# Mutational analysis of a nanobody designed against a bacterial GIY-YIG domain

The target was a bacterial GIY-YIG domain-containing protein, and the sequence used may represent one domain of it. The binder was a nanobody (VHH) of 113 residues.

Target sequence: MWYVYVLISEMDGRRYIGCSGDLQRRMREHEDGMVASTRARRPLKLIHTEQFGSRIDAMKREKFFKTGKGREFLKLSGF

Starting nanobody: EVQLVESGGGVVQPGGSLRLSCVASRITVSNDLMAWYRQTPGNQRDWLATIFSSGRTKYADSVKGRFTVSRDNAKNTVYLQMNSLRPEDTALYYCRDMTQQYWGQGTLVTVSS

Predicted starting complex, target first:
């Protein structure tokens, strides 16, 4: 089971988008400062998840969220 | 178990003001990201404003300068102050706990002359 997730930083108010096959482990890694790109942005809050049966489908959705149209969708959704 | 109860909706003339309230139970609003959304018939819920646990606020472009989100931690309540209301602001307004992913039942605001 694969997940696309959206975190929001309490430090800067901005989102982070990621993809993982083990969501709970990945959240602990972010919380513990083990992910360089978010270490300085803690505390982070998980505000959205989407579940996929395959890594490829999750990666496609993550990629979409990082496009202009994907960012607009997230902004209008409050993410 | 978690409940978010919105109130304060009603009928108001264009240019008027309303303050919406969202009283929470079984969560502490100051620990979570709390948000306001609205919905018109046949459309998805539109995000309006978020208040962070730190007190930082963010607003949708459509409401910046007119709407203010705030909270009263002692009453476990989040507010939406809506000023300079327009007919297009007519909608069901929802409170959301974005951290725990709960929605309230909504309060109706009608802006009509």
């Amino acid at each position: 089971m694969w997940y696309v997730y959206v975190l929001i930083s309490e430090m800067d108010g901005r989102r982070y988008i990621g993809c993982s096959g083990d969501l709970q482990r990945r959240m602990r890694e972010h919380e513990d400062g083990m992910v360089a790109s978010t270490r300085a942005r803690r505390p982070l809050k998980l505000i959205h998840t989407e579940q996929f049966g395959s890594r490829i489908d999750a990666m496609k959705r993550e990629k979409f969220f990082k496009t202009g149209k994907g960012r607009e969708f997230l902004k209008l959704s409050g993410f | 178990e978690v409940q978010l109860v919105e109130s304060g909706g009603g009928v108001v003339q264009p240019g008027g003001s309303l303050r919406l309230s969202c009283v929470a139970s079984r969560i502490t609003v100051s620990n979570d990201l709390m948000a306001w959304y609205r919905q018109t018939p046949g459309n998805q819920r539109d995000w309006l404003a978020t208040i962070f646990s730190s007190g930082r606020t963010k607003y949708a472009d459509s409401v910046k300068g007119r709407f203010t989100v705030s909270r009263d931690n002692a009453k476990n309540t989040v507010y939406l102050q809506m000023n300079s209301l327009r007919p297009e602001d007519t909608a069901l307004y929802y409170c959301r706990d974005m951290t725990q992913q709960y929605w309230g039942q909504g309060t109706l605001v009608t802006v009509s002359s």

Residues are numbered sequentially along each chain, not by an antibody scheme. All structures and outcomes were computed by prediction, not measured, and real binding may differ.

The site on the target comprised a strand and loop running from Ile8 to Gly13, a strand from Lys45 to Ile47, and a helical end and tail from Lys75 to Phe79. In the starting model, the nanobody's CDR2 lay along the first segment, Leu33 of CDR1 rested against the target's Ile8 and Lys45, and framework residues and Met98 of CDR3 met the last segment. Each round mutated the current lead, initially the starting nanobody, and was compared with it.

## Round 1: L33V and S53N

Together, L33V and S53N sharply decreased the predicted affinity for the target. Leu33 in CDR1 had lain against the target's Ile8 and Lys45, while Ser53 in CDR2 had hydrogen-bonded to its Glu10 through both backbone and side chain. The variant could not be placed reliably. A shorter hydrophobic side chain or a bulkier polar one might have disturbed these contacts, but their effects were not separable. Neither mutation was retained.

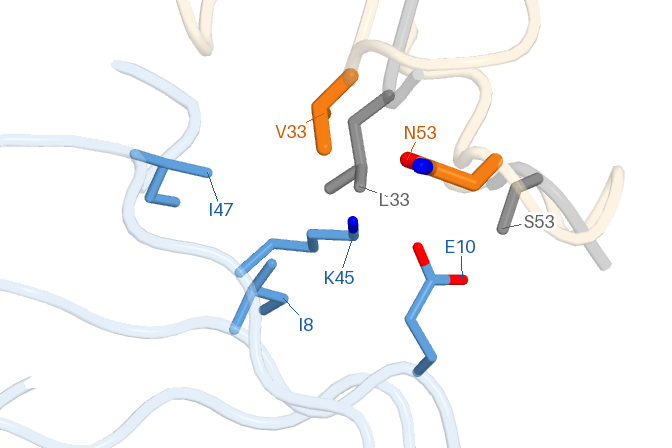
L33V and S53N near the target's Ile8, Glu10, Lys45 and Ile47, with old side chains in gray, new ones in orange and target residues in blue. Throughout, dashed lines are the polar contacts of just the one model drawn; only those that persist from model to model count as bonds in the text.

## Round 2: L33I and R56L

With L33I and R56L, the nanobody was predicted to grip the target less well. Ile33 kept contact with the target's Lys45 but exchanged Ile8 for Glu10. In CDR2, Arg56 had hydrogen-bonded to the backbone of the target's Met11 and lain along Asp12 and Gly13; leucine, which has no side-chain donor, only grazed the latter pair.

The nanobody also lost Ser54's backbone hydrogen bond to the target's Glu10 and Met98's contact with its Gly78. A weaker hold on the loop plausibly contributed, and the lead was unchanged.

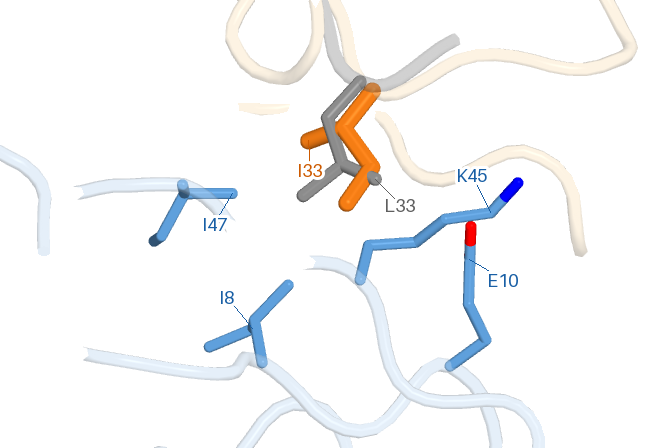
L33I beside the target's Ile8, Glu10, Lys45 and Ile47.

## Round 3: F52L and S54K

The F52L and S54K variant was dropped, with much poorer predicted binding. Within CDR2, the ring of Phe52 had covered the target's Ile8, Glu10 and Gly13, and the backbone of Ser54 had bonded to Glu10. No dependable binding arrangement emerged. Leucine offers less flat surface, and lysine may have crowded the loop despite its complementary charge, so either could have been responsible.

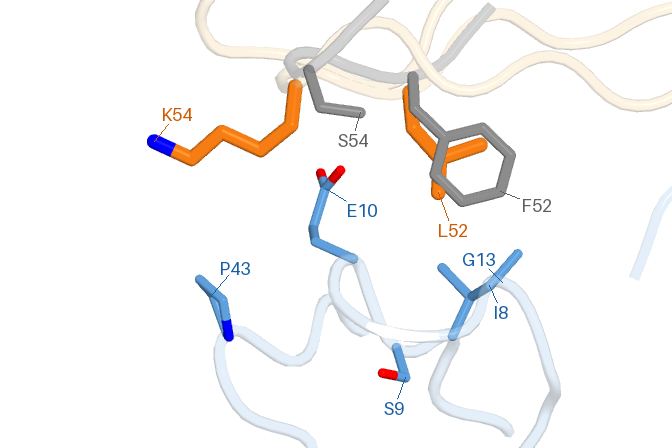
F52L and S54K with the target's Ile8, Ser9, Glu10, Gly13 and Pro43.

## Round 4: S30G and T99Q

For S30G with T99Q, predicted binding went up. Position 30 in CDR1 made no persistent target contact as serine or glycine. In CDR3, Thr99 had only brushed the target's Leu46, whereas the longer Gln99 settled against its Lys45. The nanobody's Ser54 gained a side-chain hydrogen bond to the target's Glu10, although Met98 lost contact with Gly78.

Glutamine's reach offered a plausible explanation, but added loop flexibility from glycine could also have helped. Both mutations entered the current lead.

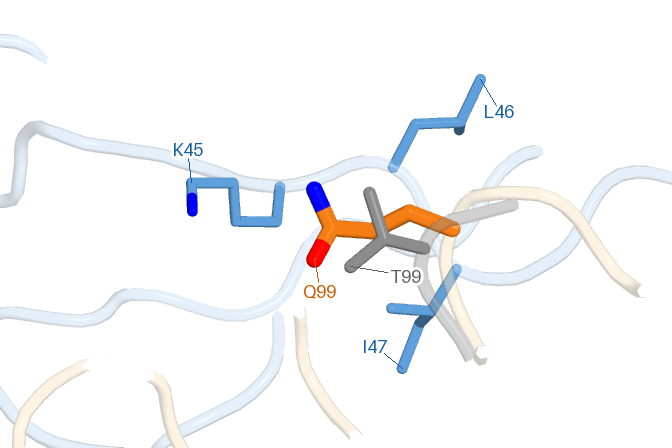
T99Q next to the target's Lys45, Leu46 and Ile47.

## Round 5: L33V and R96Y

A variant carrying L33V and R96Y was expected to fall far behind the current lead. Val33 still met the target's Lys45 but no longer reached Ile8. Arg96 in CDR3 had lightly touched the target's Phe79, and tyrosine made no lasting contact there, despite offering an aromatic partner. Both positions thus gave up some contact, and the pair was discarded.

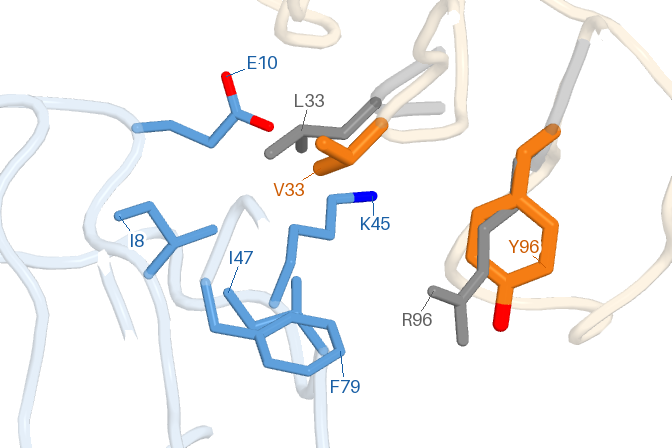
L33V and R96Y with the target's Ile8, Glu10, Lys45, Ile47 and Phe79.

## Round 6: L33W and Q101N

The nanobody was altered by L33W and Q101N, and its predicted grip loosened greatly. Leu33 had fitted against the target's Ile8 and Lys45, and Gln101 in CDR3 had skimmed its Ile47, His48 and Thr49. The modelled complex became too uncertain to interpret. Tryptophan may have been too bulky, or asparagine too short to reach the strand. Neither was kept.

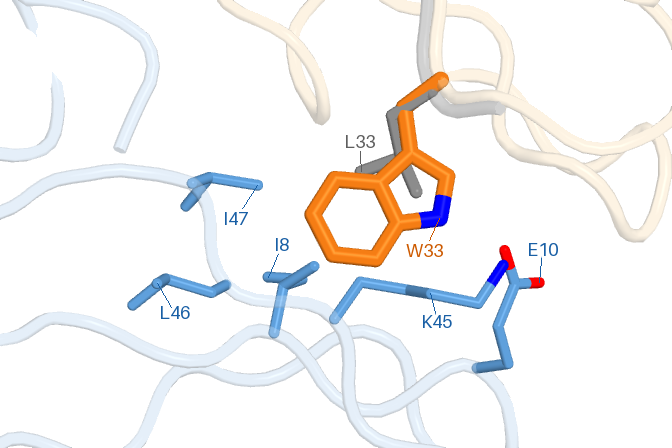
L33W, with the variant laid onto the earlier design's pose, near the target's Ile8, Glu10, Lys45, Leu46 and Ile47.

## Round 7: R56V and R96K

Combining R56V and R96K markedly decreased the computed affinity. The variant had no well-defined position on the target. Valine could not reproduce Arg56's hydrogen bond to the backbone of the target's Met11, while lysine at 96 preserved the charge but removed the flat guanidinium group from a residue bordering its Phe79. The result echoed round 2, although again Arg56 was not changed alone. The lead stood.

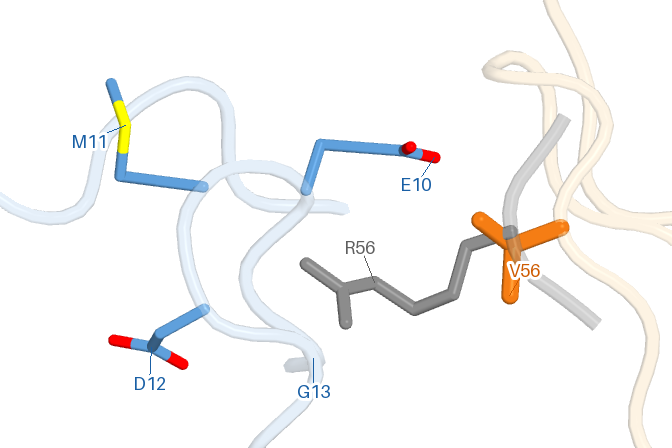
R56V beside the target's Glu10, Met11, Asp12 and Gly13.

## Round 8: L33V

With L33V alone, the nanobody was predicted to hold the target less well. Valine retained the target's Lys45 and touched its Ile47, but lost Ile8, suggesting that leucine's extra length was useful in this setting. The decline was smaller than in round 5, implying that R96Y had added to that loss. Leu33 remained in the lead.

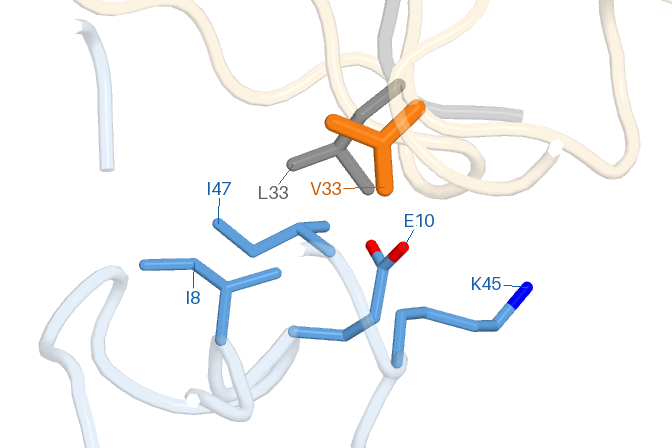
L33V among the target's Ile8, Glu10, Lys45 and Ile47.

## Round 9: L33V, S53E and Q100R

The L33V, S53E and Q100R variant was kept, with stronger predicted binding. Val33 again met the target's Lys45 without reaching Ile8. Glu53 preserved the backbone hydrogen bond to the target's Glu10 and formed a salt bridge with Lys45, though it gave up serine's side-chain bond and brought a like charge near Glu10. Position 100 in CDR3 had no sustained target contact before or after.

Because L33V alone had been unfavorable, the accompanying mutations evidently compensated. The salt bridge was the likeliest reason, but S53E was not isolated from Q100R. All three were carried forward.

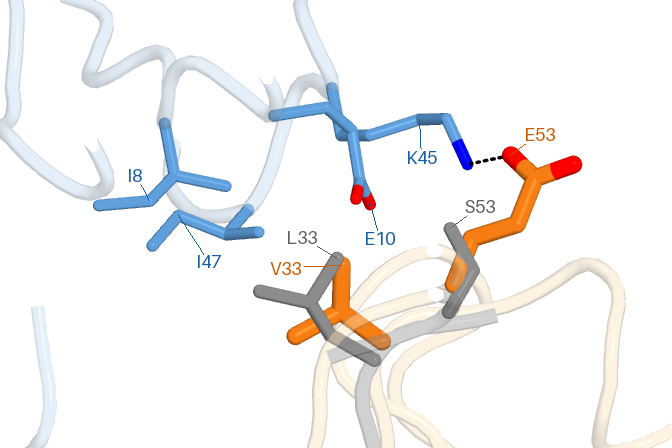
L33V and S53E with the target's Ile8, Glu10, Lys45 and Ile47.

## Round 10: F52I

For F52I, predicted binding was down steeply. The nanobody could no longer be positioned with confidence once the ring over the target's Ile8, Glu10 and Gly13 was removed. Isoleucine is also hydrophobic, so this single mutation suggested that size and shape mattered: a flat ring can lie close to a glycine backbone in a way that a branched chain cannot. Phe52 was retained.

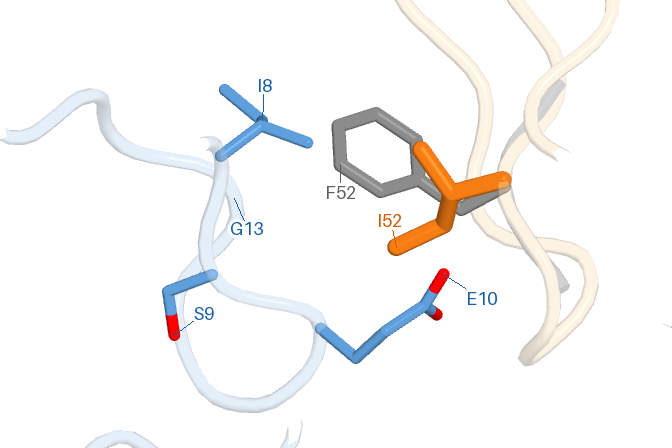
F52I, with the variant superposed on the earlier design's pose, beside the target's Ile8, Ser9, Glu10 and Gly13.

## Round 11: V29I

The V29I variant was expected to come out ahead of the current lead. Neither side chain at this CDR1 position made regular contact with the target, but the nanobody's Arg96 now rested more fully against the target's Phe79. Direct contacts did not explain the gain; the extra methylene may have adjusted packing within the nanobody. V29I joined the lead.

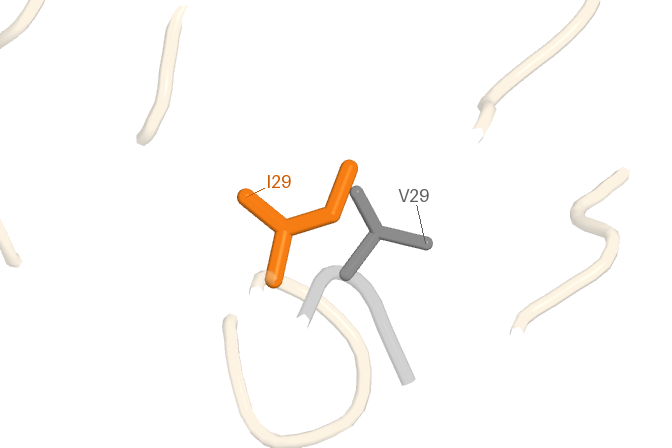
V29I, with no target residue close enough to be drawn.

## Round 12: K58L

Introducing K58L severely loosened the predicted grip. Lys58 in CDR2 had hydrogen-bonded to the backbone of the target's Gly13, and the variant yielded no trustworthy complex. Leucine lacks both the reach and the terminal amino group of lysine, which suggested that this polar link helped secure the loop. The mutation was rejected.

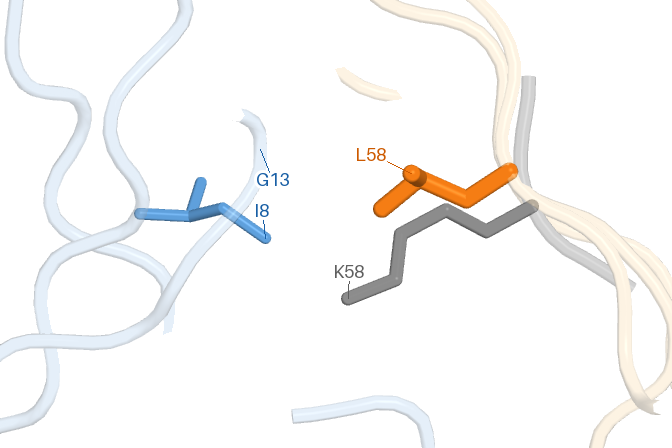
K58L near the target's Ile8 and Gly13.

## Round 13: Q99D

Within CDR3, Q99D greatly decreased the predicted affinity. Gln99 had lain against the target's Lys45, and its replacement left the binding orientation unresolved. An acid near a lysine might seem attractive, but aspartate is shorter, costlier to desolvate, and may have competed with the nanobody's Glu53 for the same partner. Gln99 stayed.

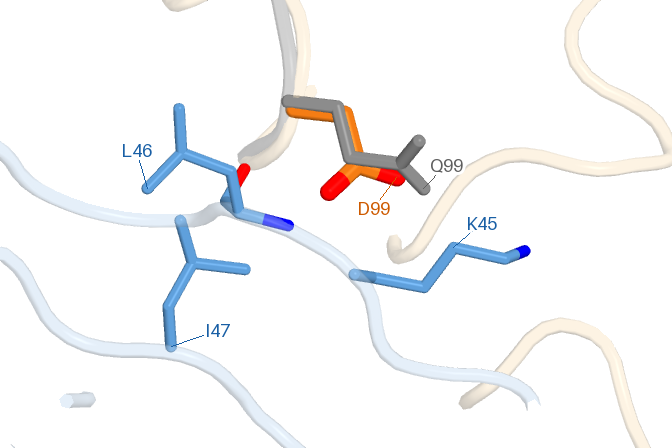
Q99D, with the variant laid onto the earlier design's pose, by the target's Lys45, Leu46 and Ile47.

## Round 14: V33K, S54K and R56K

With V33K, S54K and R56K, the modelled grip was far weaker. No reliable placement was found. Val33 had touched the target's Lys45, where another lysine could be repelled. Ser54 had bonded to its Glu10 through backbone and side chain, and Arg56 to its Met11 backbone, in geometries that lysine might not reproduce. The loss could not be apportioned, and none was adopted.

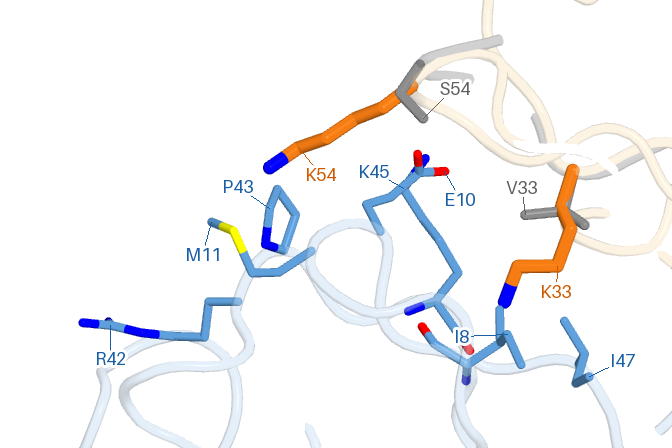
V33K and S54K, with the variant overlaid on the earlier design's pose, near the target's Ile8, Glu10, Met11, Arg42, Pro43, Lys45 and Ile47.

## Round 15: F52N

The F52N variant was set aside, its predicted binding being much worse. Asparagine put a small polar amide where the ring had covered the target's Ile8, Glu10 and Gly13, and no convincing complex remained. Together with F52I, this suggested that the patch needed a broad nonpolar surface.

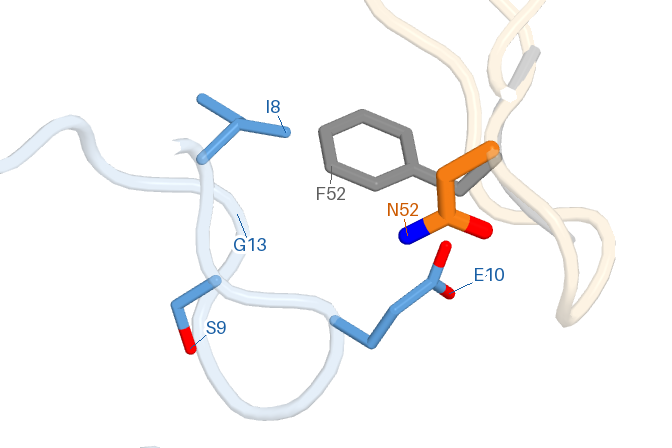
F52N, with the variant laid onto the earlier design's pose, beside the target's Ile8, Ser9, Glu10 and Gly13.

## Round 16: F52P and E53S

For F52P with E53S, computed binding fell substantially. The nanobody's position on the target was again uncertain. Proline removed the aromatic ring and may have distorted CDR2, while the return to serine removed the charge that had paired with the target's Lys45. Since replacing Phe52 alone had already caused large losses, the round said little about Glu53. Both mutations were discarded.

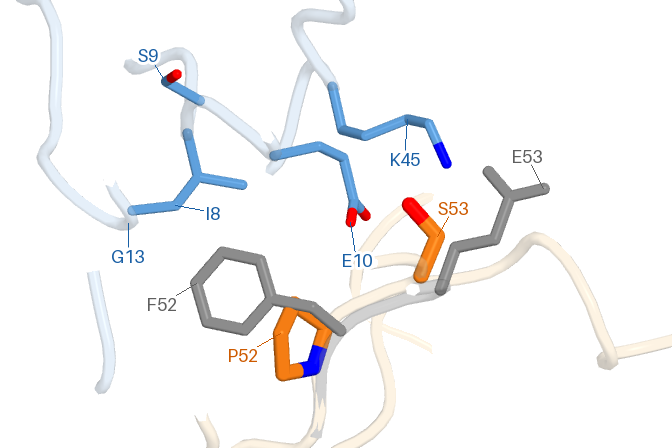
F52P and E53S, with the variant superposed on the earlier design's pose, near the target's Ile8, Ser9, Glu10, Gly13 and Lys45.

## Round 17: F52M and R96G

The combination of F52M and R96G was expected to trail the current lead by a wide margin. The nanobody shifted on the target: Met52 made only glancing contact with the target's Glu10, and Gly96 had no side chain to meet its Phe79. The nanobody's Gln101 also lost a hydrogen bond to the backbone of the target's Ile47. Flexible methionine apparently did not replace the ring, although R96G may have shared responsibility. The lead was unchanged.

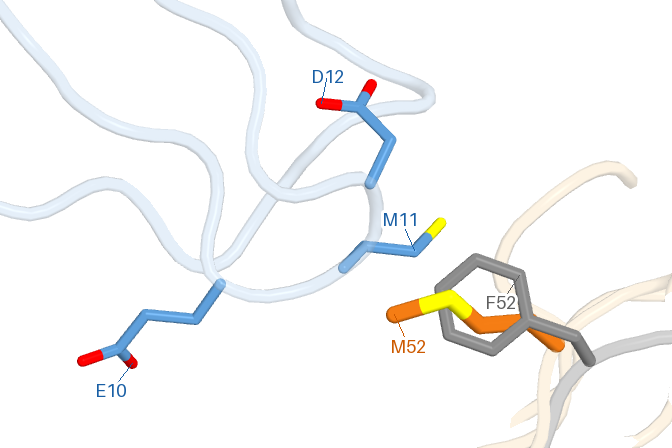
F52M, with the old binder laid onto the new pose, near the target's Glu10, Met11 and Asp12.

## Final design and requirements of the site

The best design overall was that of round 11, carrying V29I, S30G, L33V, S53E, T99Q and Q100R. It was predicted to bind far better than the starting nanobody, with a confidently modelled interface.

Final nanobody: EVQLVESGGGVVQPGGSLRLSCVASRITIGNDVMAWYRQTPGNQRDWLATIFESGRTKYADSVKGRFTVSRDNAKNTVYLQMNSLRPEDTALYYCRDMQRQYWGQGTLVTVSS

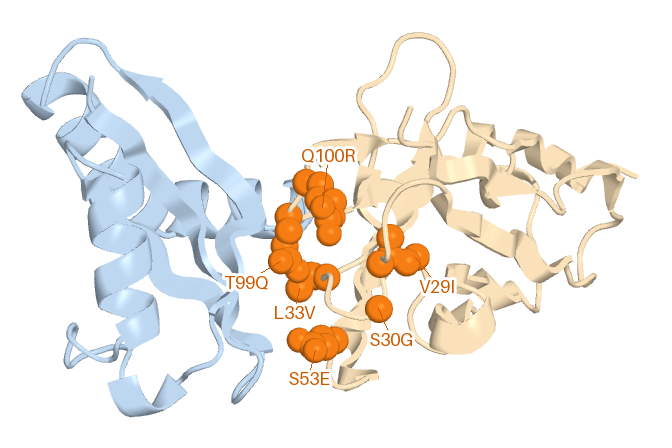
The final complex, with the target in pale blue, the binder in pale orange and side chains that differ from the start as orange spheres.

The predictions favored a CDR2 closely matched to the target's Ile8–Gly13 segment. Single mutations supported an aromatic ring at nanobody position 52 and a long hydrogen-bond donor at 58. Small, polar Ser54 and the guanidinium of Arg56 also appeared suitable, although they were changed only in combinations.

Around the target's Lys45, the predictions favored an acid at nanobody position 53, a modest hydrophobic residue at 33 and neutral glutamine at 99, with the backbone of Asn31 adding a hydrogen bond. Valine at 33 was favored only alongside Glu53 and Arg100. Isoleucine at 29 appeared to help indirectly.

In CDR3, Arg96 and Met98 covered the target's Phe79, and Met98 and Gln101 engaged its Ile47. The framework residues Tyr37, Trp47 and Asp61 met the target's Ser77, Gly78 and Lys75, respectively, but were never varied.

The predictions disfavored replacing Phe52, placing aliphatic residues at 56 or 58, and putting aspartate at 99. Less certainly, they argued against tryptophan or lysine at 33, lysine at 54 and removal of Arg96.